# Engineering an antibody Fv against a sulfur relay protein

The target was a TusE/DsrC/DsvC family sulfur relay protein from Thermanaerosceptrum fracticalcis.

Target sequence: MAMARMDREGYLVDWSEWDEEVAQVLARDEGIEHLTEKHWLVISFIRNYYEDFQQIPSLRKICTHTGLNTLEIYRLFPSGPVRGPCRIAGLSSLSGC

Starting Fv: VH: QVQLVQSGAEVKKPGESVKVSCKASGYKPIGMLIHWVRQAPGQGLEWMGWIVIYVGNTQYNEKFKGRVTITADKSTSTAYMELSSLRSEDTAVYYCARLLFDIFYWGQGTTVTVSS VL: DIQMTQSPSSLSASVGDRVTITCKASQNIDDDLAWYQQKPGKAPKLLISSGSTLQSGVPSRFSGSGSGTDFTLTISSLQPEDFATYFCQQYYSNLLTFGQGTKVEIK

Computed backbone of the complex, before any changes:
């Protein structure tokens, strides 16, 4: 199996290797069995935001751009409303996760 | 290029309904949040509600709750705003607007005239 | 709801004047404030996002400043094409609210 490379902290090494399958693998490691439409809304926003600004969006920006409130995002991402989806989006602590 | 194209002008009588469309194109991430805003002649802008096209969740301004319905067709990336029980004070230009990375992109506006 | 109070409601100015317009939010909105120019019969034109970020194609005589609750739009040297209505908009919340507008008229 051609698995994408992860660093010692479990983050994707090469941004270009990210795809839906990698996201599902990262999600399961985060305790998320299946990525739903609401999960993808957040993950896709973070990826696209980073592509344009080379920065991680704040929780408030995630809320205002996705229409989800903070409680909903916490329920979707158990490890944290920014760190969780940031990692699943293929970003790392070096990107500001 | 982010672009919002709205349906054409409408003339209505009191008590009728109007449905305005807003087709989004260009940059297409999953999840497209569209706001509806109106402006009566000589007046300021008034927020009506929003929808996330690909999820269908909405929120409405309480002033319009019960008269406004916002829907979407995700296969065409189109949002719709329907305002029922029209009154003469509903005469306005209706805009859709999309928030994308702290920038609002506006449709060209749809003039709705309600006259007896 | 976050109330946006804009002042003045109108002003008269001459070409070349420095014009300032203020917008006050009823609560902290960080820098999530936009400034628009609107001419009769036209859609609003975005001038400033994020309180101070000048949009592409907007002349450098326009500037925005402020954060939190108090924001200012400045036109450093008014030009004939700048006679229009200007308004602020907060997007800190998805319940969008707008200032009532400032009509800038020729003196």
């Amino acid at each position: 199996m051609a698995m994408a490379r992860m660093d010692r902290e479990g983050y994707l090494v090469d941004w270009s290797e990210w795809d839906e399958e990698v996201a599902q693998v990262l999600a399961r490691d985060e305790g998320i069995e299946h990525l739903t439409e609401k999960h993808w809304l957040v993950i896709s926003f973070i990826r696209n935001y980073y592509e344009d600004f080379q920065q991680i969006p704040s929780l408030r920006k995630i809320c205002t751009h996705t229409g989800l409130n903070t409680l909903e995002i916490y329920r979707l991402f158990p490890s944290g409303p920014v760190r969780g989806p940031c990692r699943i989006a293929g970003l790392s602590s070096l990107s500001g996760c | 290029q982010v672009q919002l194209v709205q349906s054409g002008a409408e003339v209505k009588k009191p008590g009728e309904s109007v449905k305005v469309s807003c087709k989004a194109s260009g940059y297409k991430p999953i999840g497209m949040l569209i706001h509806w805003v109106r402006q009566a002649p000589g007046q300021g802008l008034e927020w009506m509600g929003w929808i996330v096209i690909y999820v269908g969740n909405t929120q409405y301004n309480e002033k319009f709750k019960g008269r406004v319905t916002i829907t979407a067709d995700k296969s065409t990336s189109t949002a719709y705003m329907e305002l029922s029980s029209l009154r003469s004070e509903d005469t306005a230009v209706y805009y859709c607007a999309r928030l994308l990375f702290d920038i609002f992109y506006w449709g060209q506006g749809t003039t709705v005239t309600v006259s007896s | 709801d976050i109330q946006m109070t804009q002042s003045p409601s109108s002003l008269s100015a001459s070409v070349g004047d420095r014009v300032t317009i203020t917008c006050k939010a009823s609560q902290n909105i960080d820098d999530d404030l936009a400034w628009y120019q609107q001419k009769p019969g036209k859609a609003p034109k975005l001038l400033i996002s994020s309180g101070s970020t000048l949009q592409s194609g907007v002349p450098s005589r326009f500037s925005g400043s402020g954060s939190g609750t108090d924001f200012t739009l400045t036109i450093s040297s008014l030009q004939p094409e700048d006679f229009a209505t200007y308004f602020c908009q907060q997007y800190y919340s998805n319940l969008l609210t707008f200032g009532q507008g400032t009509k800038v008229e020729i003196k």

The site was largely helical. It included an exposed Leu41, an aromatic patch of Phe45, Tyr49 and Phe53, and the basic pair Arg60 and Lys61, followed by Thr64, His65 and a loop at Gly67.

All structures and binding effects described here were computed rather than measured. Each variant was compared with the working design, the best one up to that point. Numbering is sequential along each chain. Antibody residues are marked VH or VL, and unmarked residues belong to the target.

## VH Tyr54Leu

VH Tyr54Leu was predicted to improve binding. In CDR-H2, the tyrosine had only grazed Glu37, whereas leucine packed against it, perhaps because a shorter, branched side chain fitted better beside the glutamate's methylene groups. VL Asn94 also gained a hydrogen bond to the Cys63 backbone. This variant became the working design.

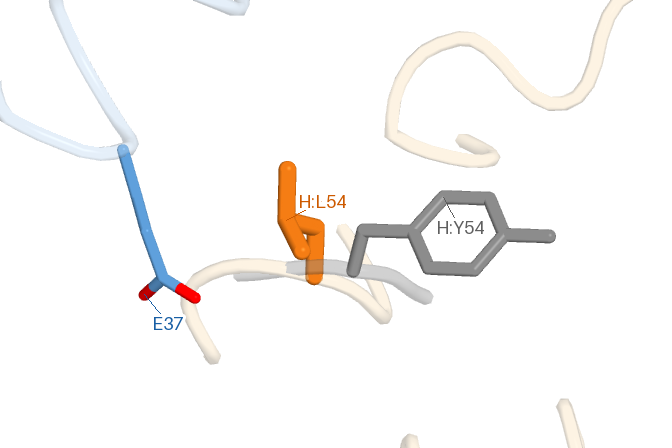
VH Tyr54Leu beside target Glu37, with the old side chain in gray, the new one in orange and target residues in blue. Throughout, dashed lines are the polar contacts of just the one model drawn; some don't hold up in repeat predictions, and the text doesn't count them.

## VH Leu54Phe

The predicted effect of VH Leu54Phe was negative. Like tyrosine, phenylalanine made only marginal contact with Glu37. Since both rings fared worse than leucine, shape probably mattered more than the tyrosine's hydroxyl. Leucine was retained.

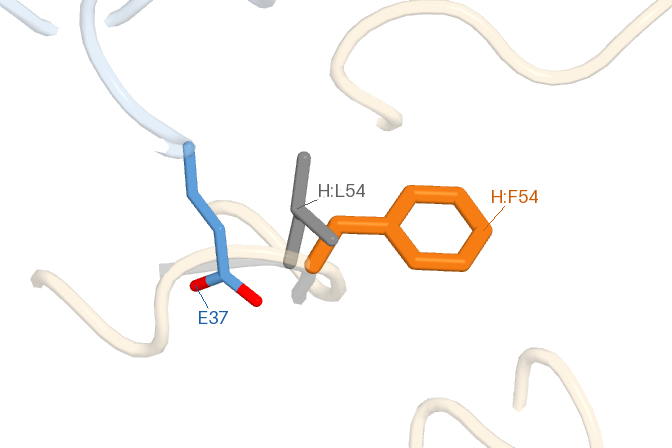
VH Leu54Phe beside target Glu37.

## VL Asp32Ile

VL Asp32Ile was predicted to impair binding severely. The CDR-L1 aspartate had formed salt bridges with both Arg60 and Lys61, which isoleucine cannot do. The variant could not be placed reliably on the target, so its contacts were unknown, but the loss of a counter-charge for two basic residues was a plausible cause. Aspartate stayed.

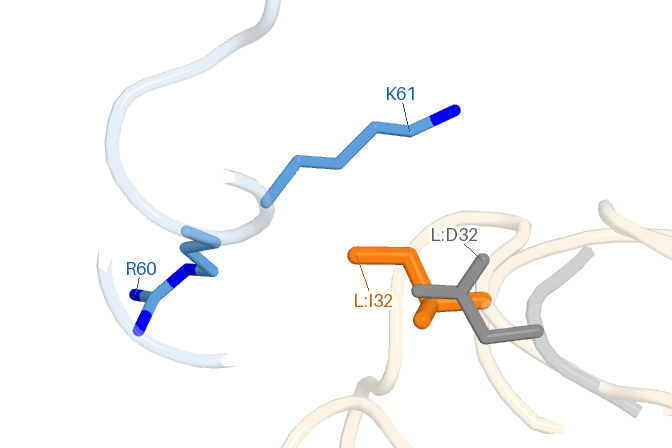
VL Asp32Ile with target Arg60 and Lys61.

## VH Lys28Tyr + VH Ile30Leu + VH Phe101Tyr + VL Thr53Ser

Together, VH Lys28Tyr + VH Ile30Leu + VH Phe101Tyr + VL Thr53Ser were predicted to stabilize the complex. In CDR-H3, VH Tyr101 kept the phenylalanine's packing against Phe45, Tyr49 and Phe53 and its backbone hydrogen bond to His65. It added hydrogen bonds to Asp52 and the Asn48 backbone, as suits a ring with a polar tip.

Other contacts were lost. In CDR-H1, VH Tyr28 only brushed Asn48 and gave up the lysine's salt bridges to Glu51 and Asp52, while VH Leu30 lost the isoleucine's packing on Asn48. The VH Val55 contact with Lys38 and the VL Asn94 bond to Cys63 also disappeared. In CDR-L2, neither residue at VL position 53 touched the target consistently. All four edits entered the working design, and none could be credited individually.

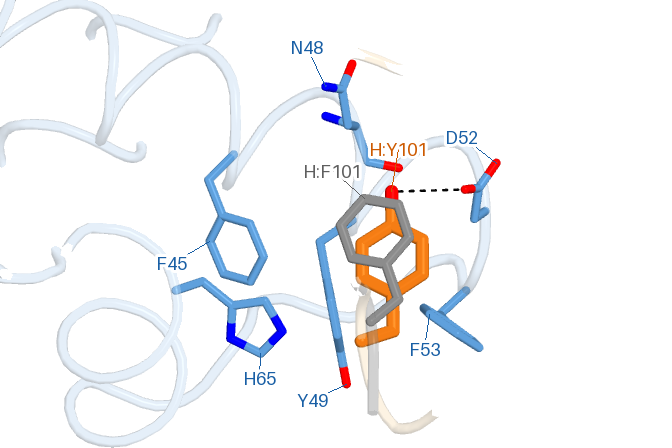
VH Phe101Tyr with target Phe45, Asn48, Tyr49, Asp52, Phe53 and His65.

## VH Val55Ser

VH Val55Ser was expected to reduce affinity sharply. The CDR-H2 valine had packed against Glu37 and Leu41, and with serine no dependable model of the complex emerged. A small polar side chain probably could not cover the exposed leucine as valine had. The edit was discarded.

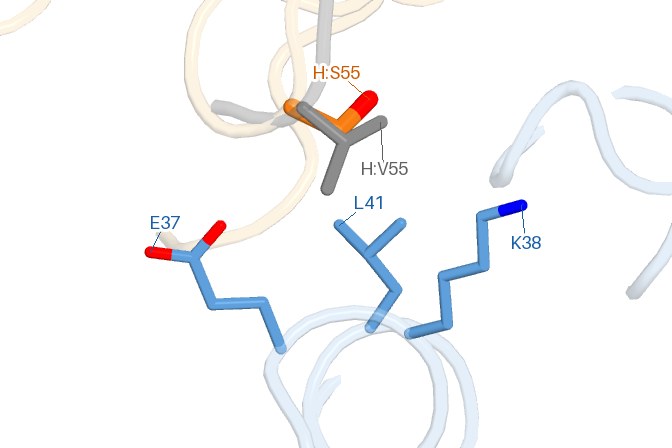
VH Val55Ser with target Glu37, Lys38 and Leu41.

## VH Asp102Ala

VH Asp102Ala was predicted to be deleterious. The CDR-H3 aspartate had paired with Lys61, while alanine made no lasting contact. Neighboring VH Tyr101 exchanged its hydrogen bond to Asp52 for one to the Tyr49 backbone, and the VL Tyr92 backbone gained bonds to Arg60 and Thr64. These gains apparently did not repay the losses, and aspartate was kept.

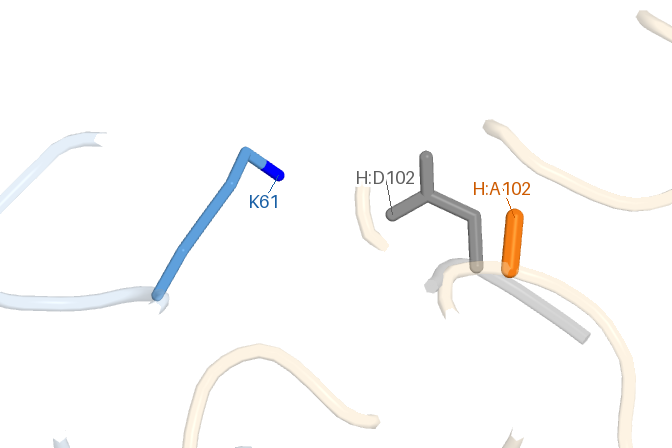
VH Asp102Ala near target Lys61.

## VH Leu99Glu

For VH Leu99Glu, the predicted effect was strongly negative. Glutamate preserved this CDR-H3 position's packing on His65 and added a hydrogen bond to it. However, CDR-H2 rearranged its contacts: VH Leu54 and VH Val55 left Leu41, the valine moved from Glu37 to Lys38, and VH Asn57 bonded to the Gly67 backbone. Taking a charge out of water may have cost more than the new bonds returned. Leucine remained.

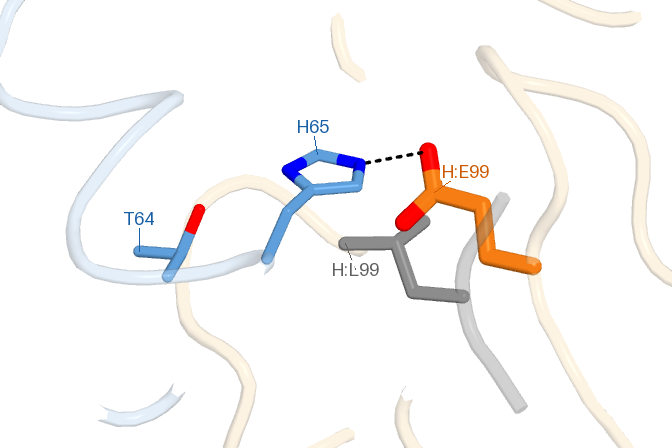
VH Leu99Glu with target Thr64 and His65.

## VH Asn57Asp

VH Asn57Asp was expected to enhance affinity. In CDR-H2, asparagine had made only glancing contact with Lys38, Leu68 and Glu72. Aspartate, almost identical in shape, formed a salt bridge with Lys38. That attraction seemingly outweighed repulsion from nearby Glu72, and the edit joined the working design.

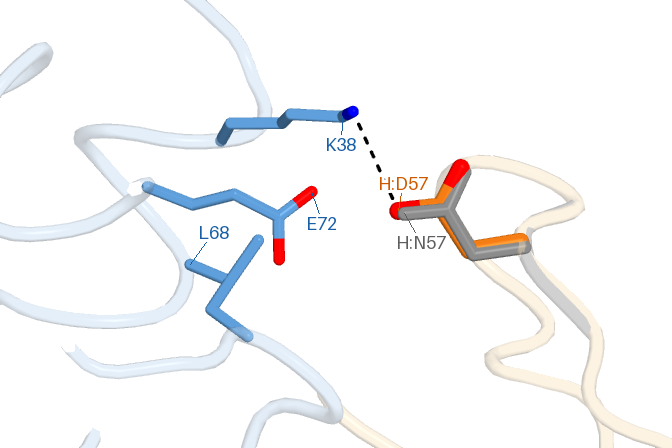
VH Asn57Asp with target Lys38, Leu68 and Glu72.

## VL Asp30Glu

VL Asp30Glu was predicted to be neutral. Both acids formed a salt bridge from CDR-L1 to Arg60, suggesting that the flexible arginine could accommodate an extra methylene group. The working design kept aspartate.

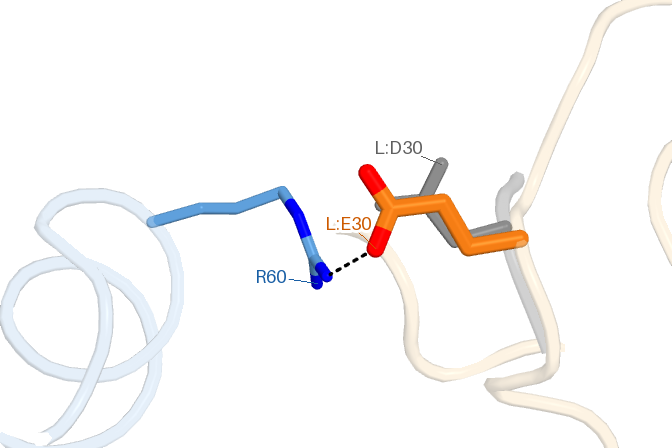
VL Asp30Glu beside target Arg60.

## VH Leu99Phe

VH Leu99Phe was predicted to destabilize the complex. The ring packed on Thr64 as well as His65, and the VL Tyr92 backbone gained a bond to Arg60. VH Tyr101 gained packing on Asn48 but lost its hydrogen bond to Asp52, so the added bulk may have disturbed the loop. Leucine, which had fared better than either an acid or a ring, was retained.

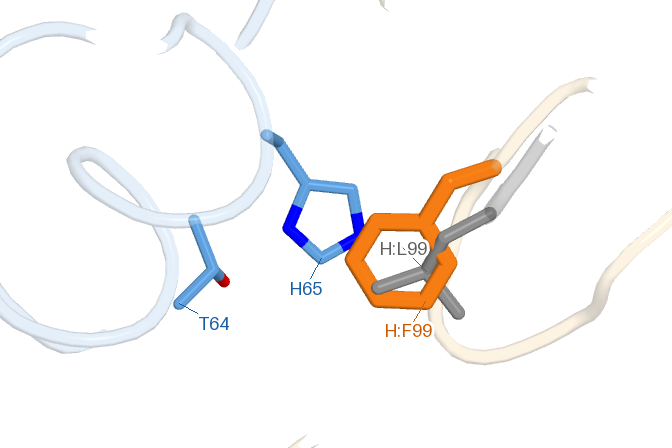
VH Leu99Phe with target Thr64 and His65.

## VH Leu33Phe

A large reduction in affinity was expected from VH Leu33Phe. The CDR-H1 leucine had rested lightly against the stretch from Thr64 to Gly67. Phenylalanine packed on all four residues, and VH Leu30 gained contact with Ser44. These contacts did not explain the result, although crowding was one possibility. The edit was not adopted.

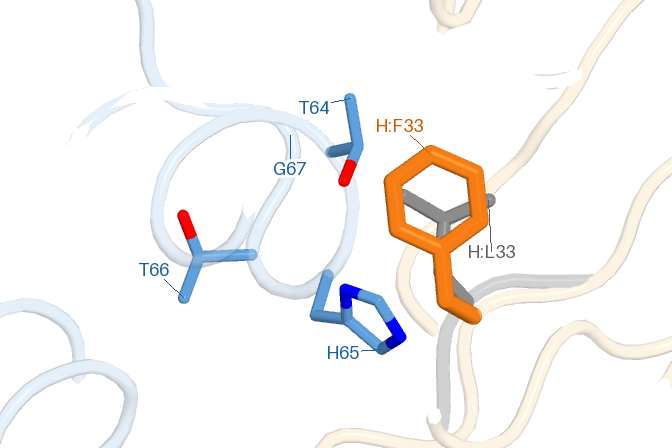
VH Leu33Phe with target Thr64, His65, Thr66 and Gly67.

## VL Ser93Ala

VL Ser93Ala was predicted to leave binding essentially unchanged. The CDR-L3 serine had scarcely reached Thr64 and alanine made no steady contact, while VH Leu33 gained packing on His65. The hydroxyl appeared to contribute little, but with nothing gained overall, serine stayed.

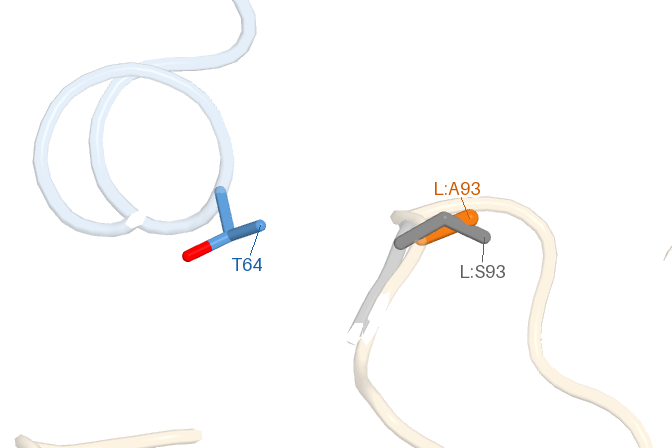
VL Ser93Ala near target Thr64.

## VL Tyr92Pro

VL Tyr92Pro was predicted to impair binding. Both residues packed on Arg60, and VH Tyr27 gained contact with Asn48, so the contacts offered no clear cause. Proline may have constrained CDR-L3 or given the arginine a poorer surface than an aromatic ring. Tyrosine was kept.

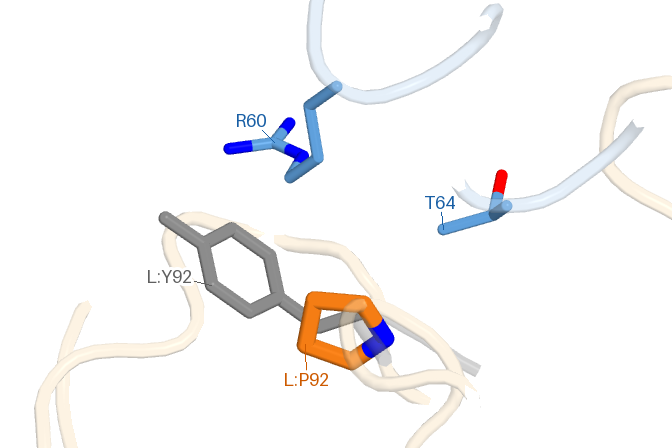
VL Tyr92Pro with target Arg60 and Thr64.

## VH Tyr101Glu

VH Tyr101Glu was predicted to be highly deleterious. Glutamate packed on Asn48, Asp52 and Phe53, but lost Phe45, Tyr49 and all three of the tyrosine's hydrogen bonds. It also placed a negative charge near Asp52. Lost aromatic packing and charge repulsion probably both contributed, outweighing a new bond from the VL Tyr92 backbone to Arg60. Tyrosine remained.

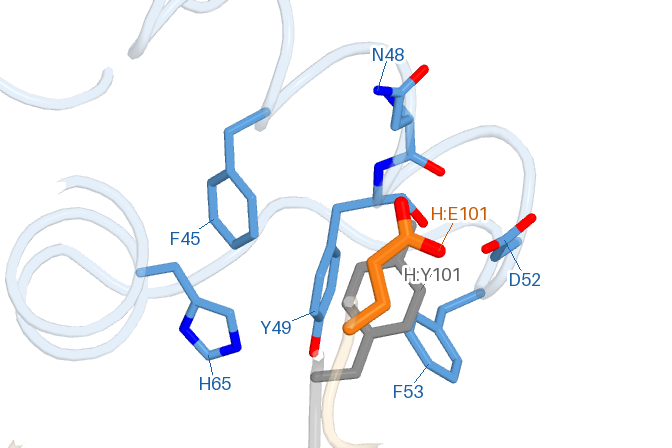
VH Tyr101Glu with target Phe45, Asn48, Tyr49, Asp52, Phe53 and His65.

## VH Leu33Lys

VH Leu33Lys was predicted to destabilize the complex greatly. Unlike the lightly touching leucine, lysine hydrogen-bonded to the Thr64 backbone and packed on Gly67. VH Tyr27 gained contact with Asn48, VH Met32 reached Phe45, VH Tyr28 shifted from Asn48 to Ser44, and VL Asn94 lost its packing on Thr64. Taken with the phenylalanine result, this suggested little room for anything larger than leucine, and an unpaired charge may have added to the cost. The edit was discarded.

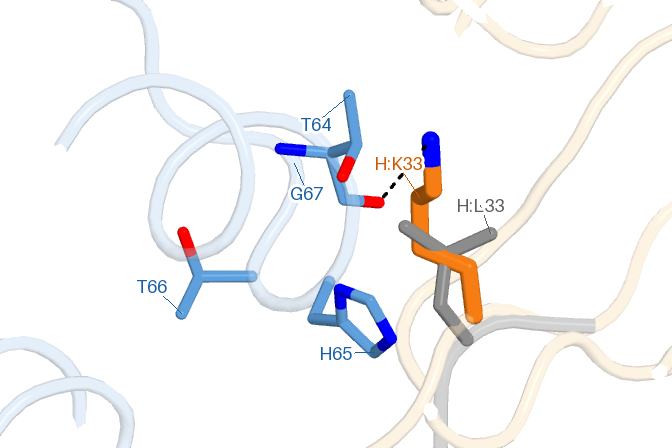
VH Leu33Lys with target Thr64, His65, Thr66 and Gly67.

## The final design

The best design carried VH Lys28Tyr + VH Ile30Leu + VH Tyr54Leu + VH Asn57Asp + VH Phe101Tyr + VL Thr53Ser. It was predicted to bind far better than the starting Fv, and its interface was modelled with confidence. In that model, VH Tyr27 hydrogen-bonded to Asp52 and VH Tyr28 to the Asn48 backbone.

Final Fv: VH: QVQLVQSGAEVKKPGESVKVSCKASGYYPLGMLIHWVRQAPGQGLEWMGWIVILVGDTQYNEKFKGRVTITADKSTSTAYMELSSLRSEDTAVYYCARLLYDIFYWGQGTTVTVSS VL: DIQMTQSPSSLSASVGDRVTITCKASQNIDDDLAWYQQKPGKAPKLLISSGSSLQSGVPSRFSGSGSGTDFTLTISSLQPEDFATYFCQQYYSNLLTFGQGTKVEIK

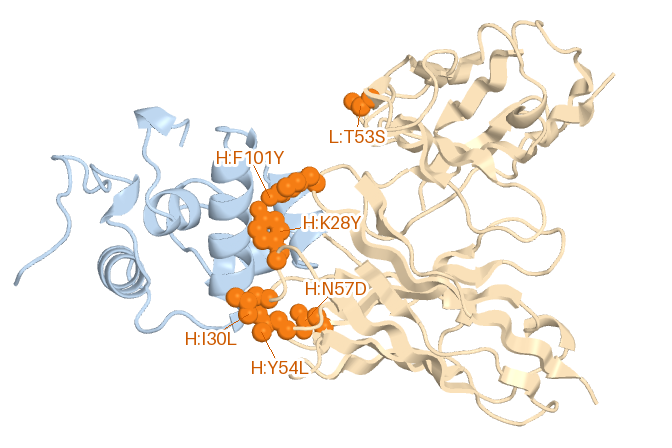
The final complex, with the target in pale blue, the Fv in pale orange and side chains that differ from the start as orange spheres.

## What the predictions favored

The predictions favored acids opposite the target's basic residues: VL Asp32 at Arg60 and Lys61, VH Asp102 near Lys61, VH Asp57 at Lys38, and either aspartate or glutamate at VL position 30. They also favored an aromatic residue at VH position 101 against Phe45, Tyr49 and Phe53, with tyrosine in the best design, and tyrosine over proline at VL position 92 beside Arg60.

Elsewhere, the preference was for branched aliphatic side chains: VH Leu54 and VH Val55 over Glu37 and Leu41, and VH Leu33 and VH Leu99 along the stretch from Thr64 to Gly67. The predictions argued against removing the acids facing Arg60 and Lys61, placing an acid in the aromatic patch beside Asp52, or using a ring at VH position 54 or a serine at VH position 55. At VH positions 33 and 99, they disfavored added bulk or charge, even when it made more contacts.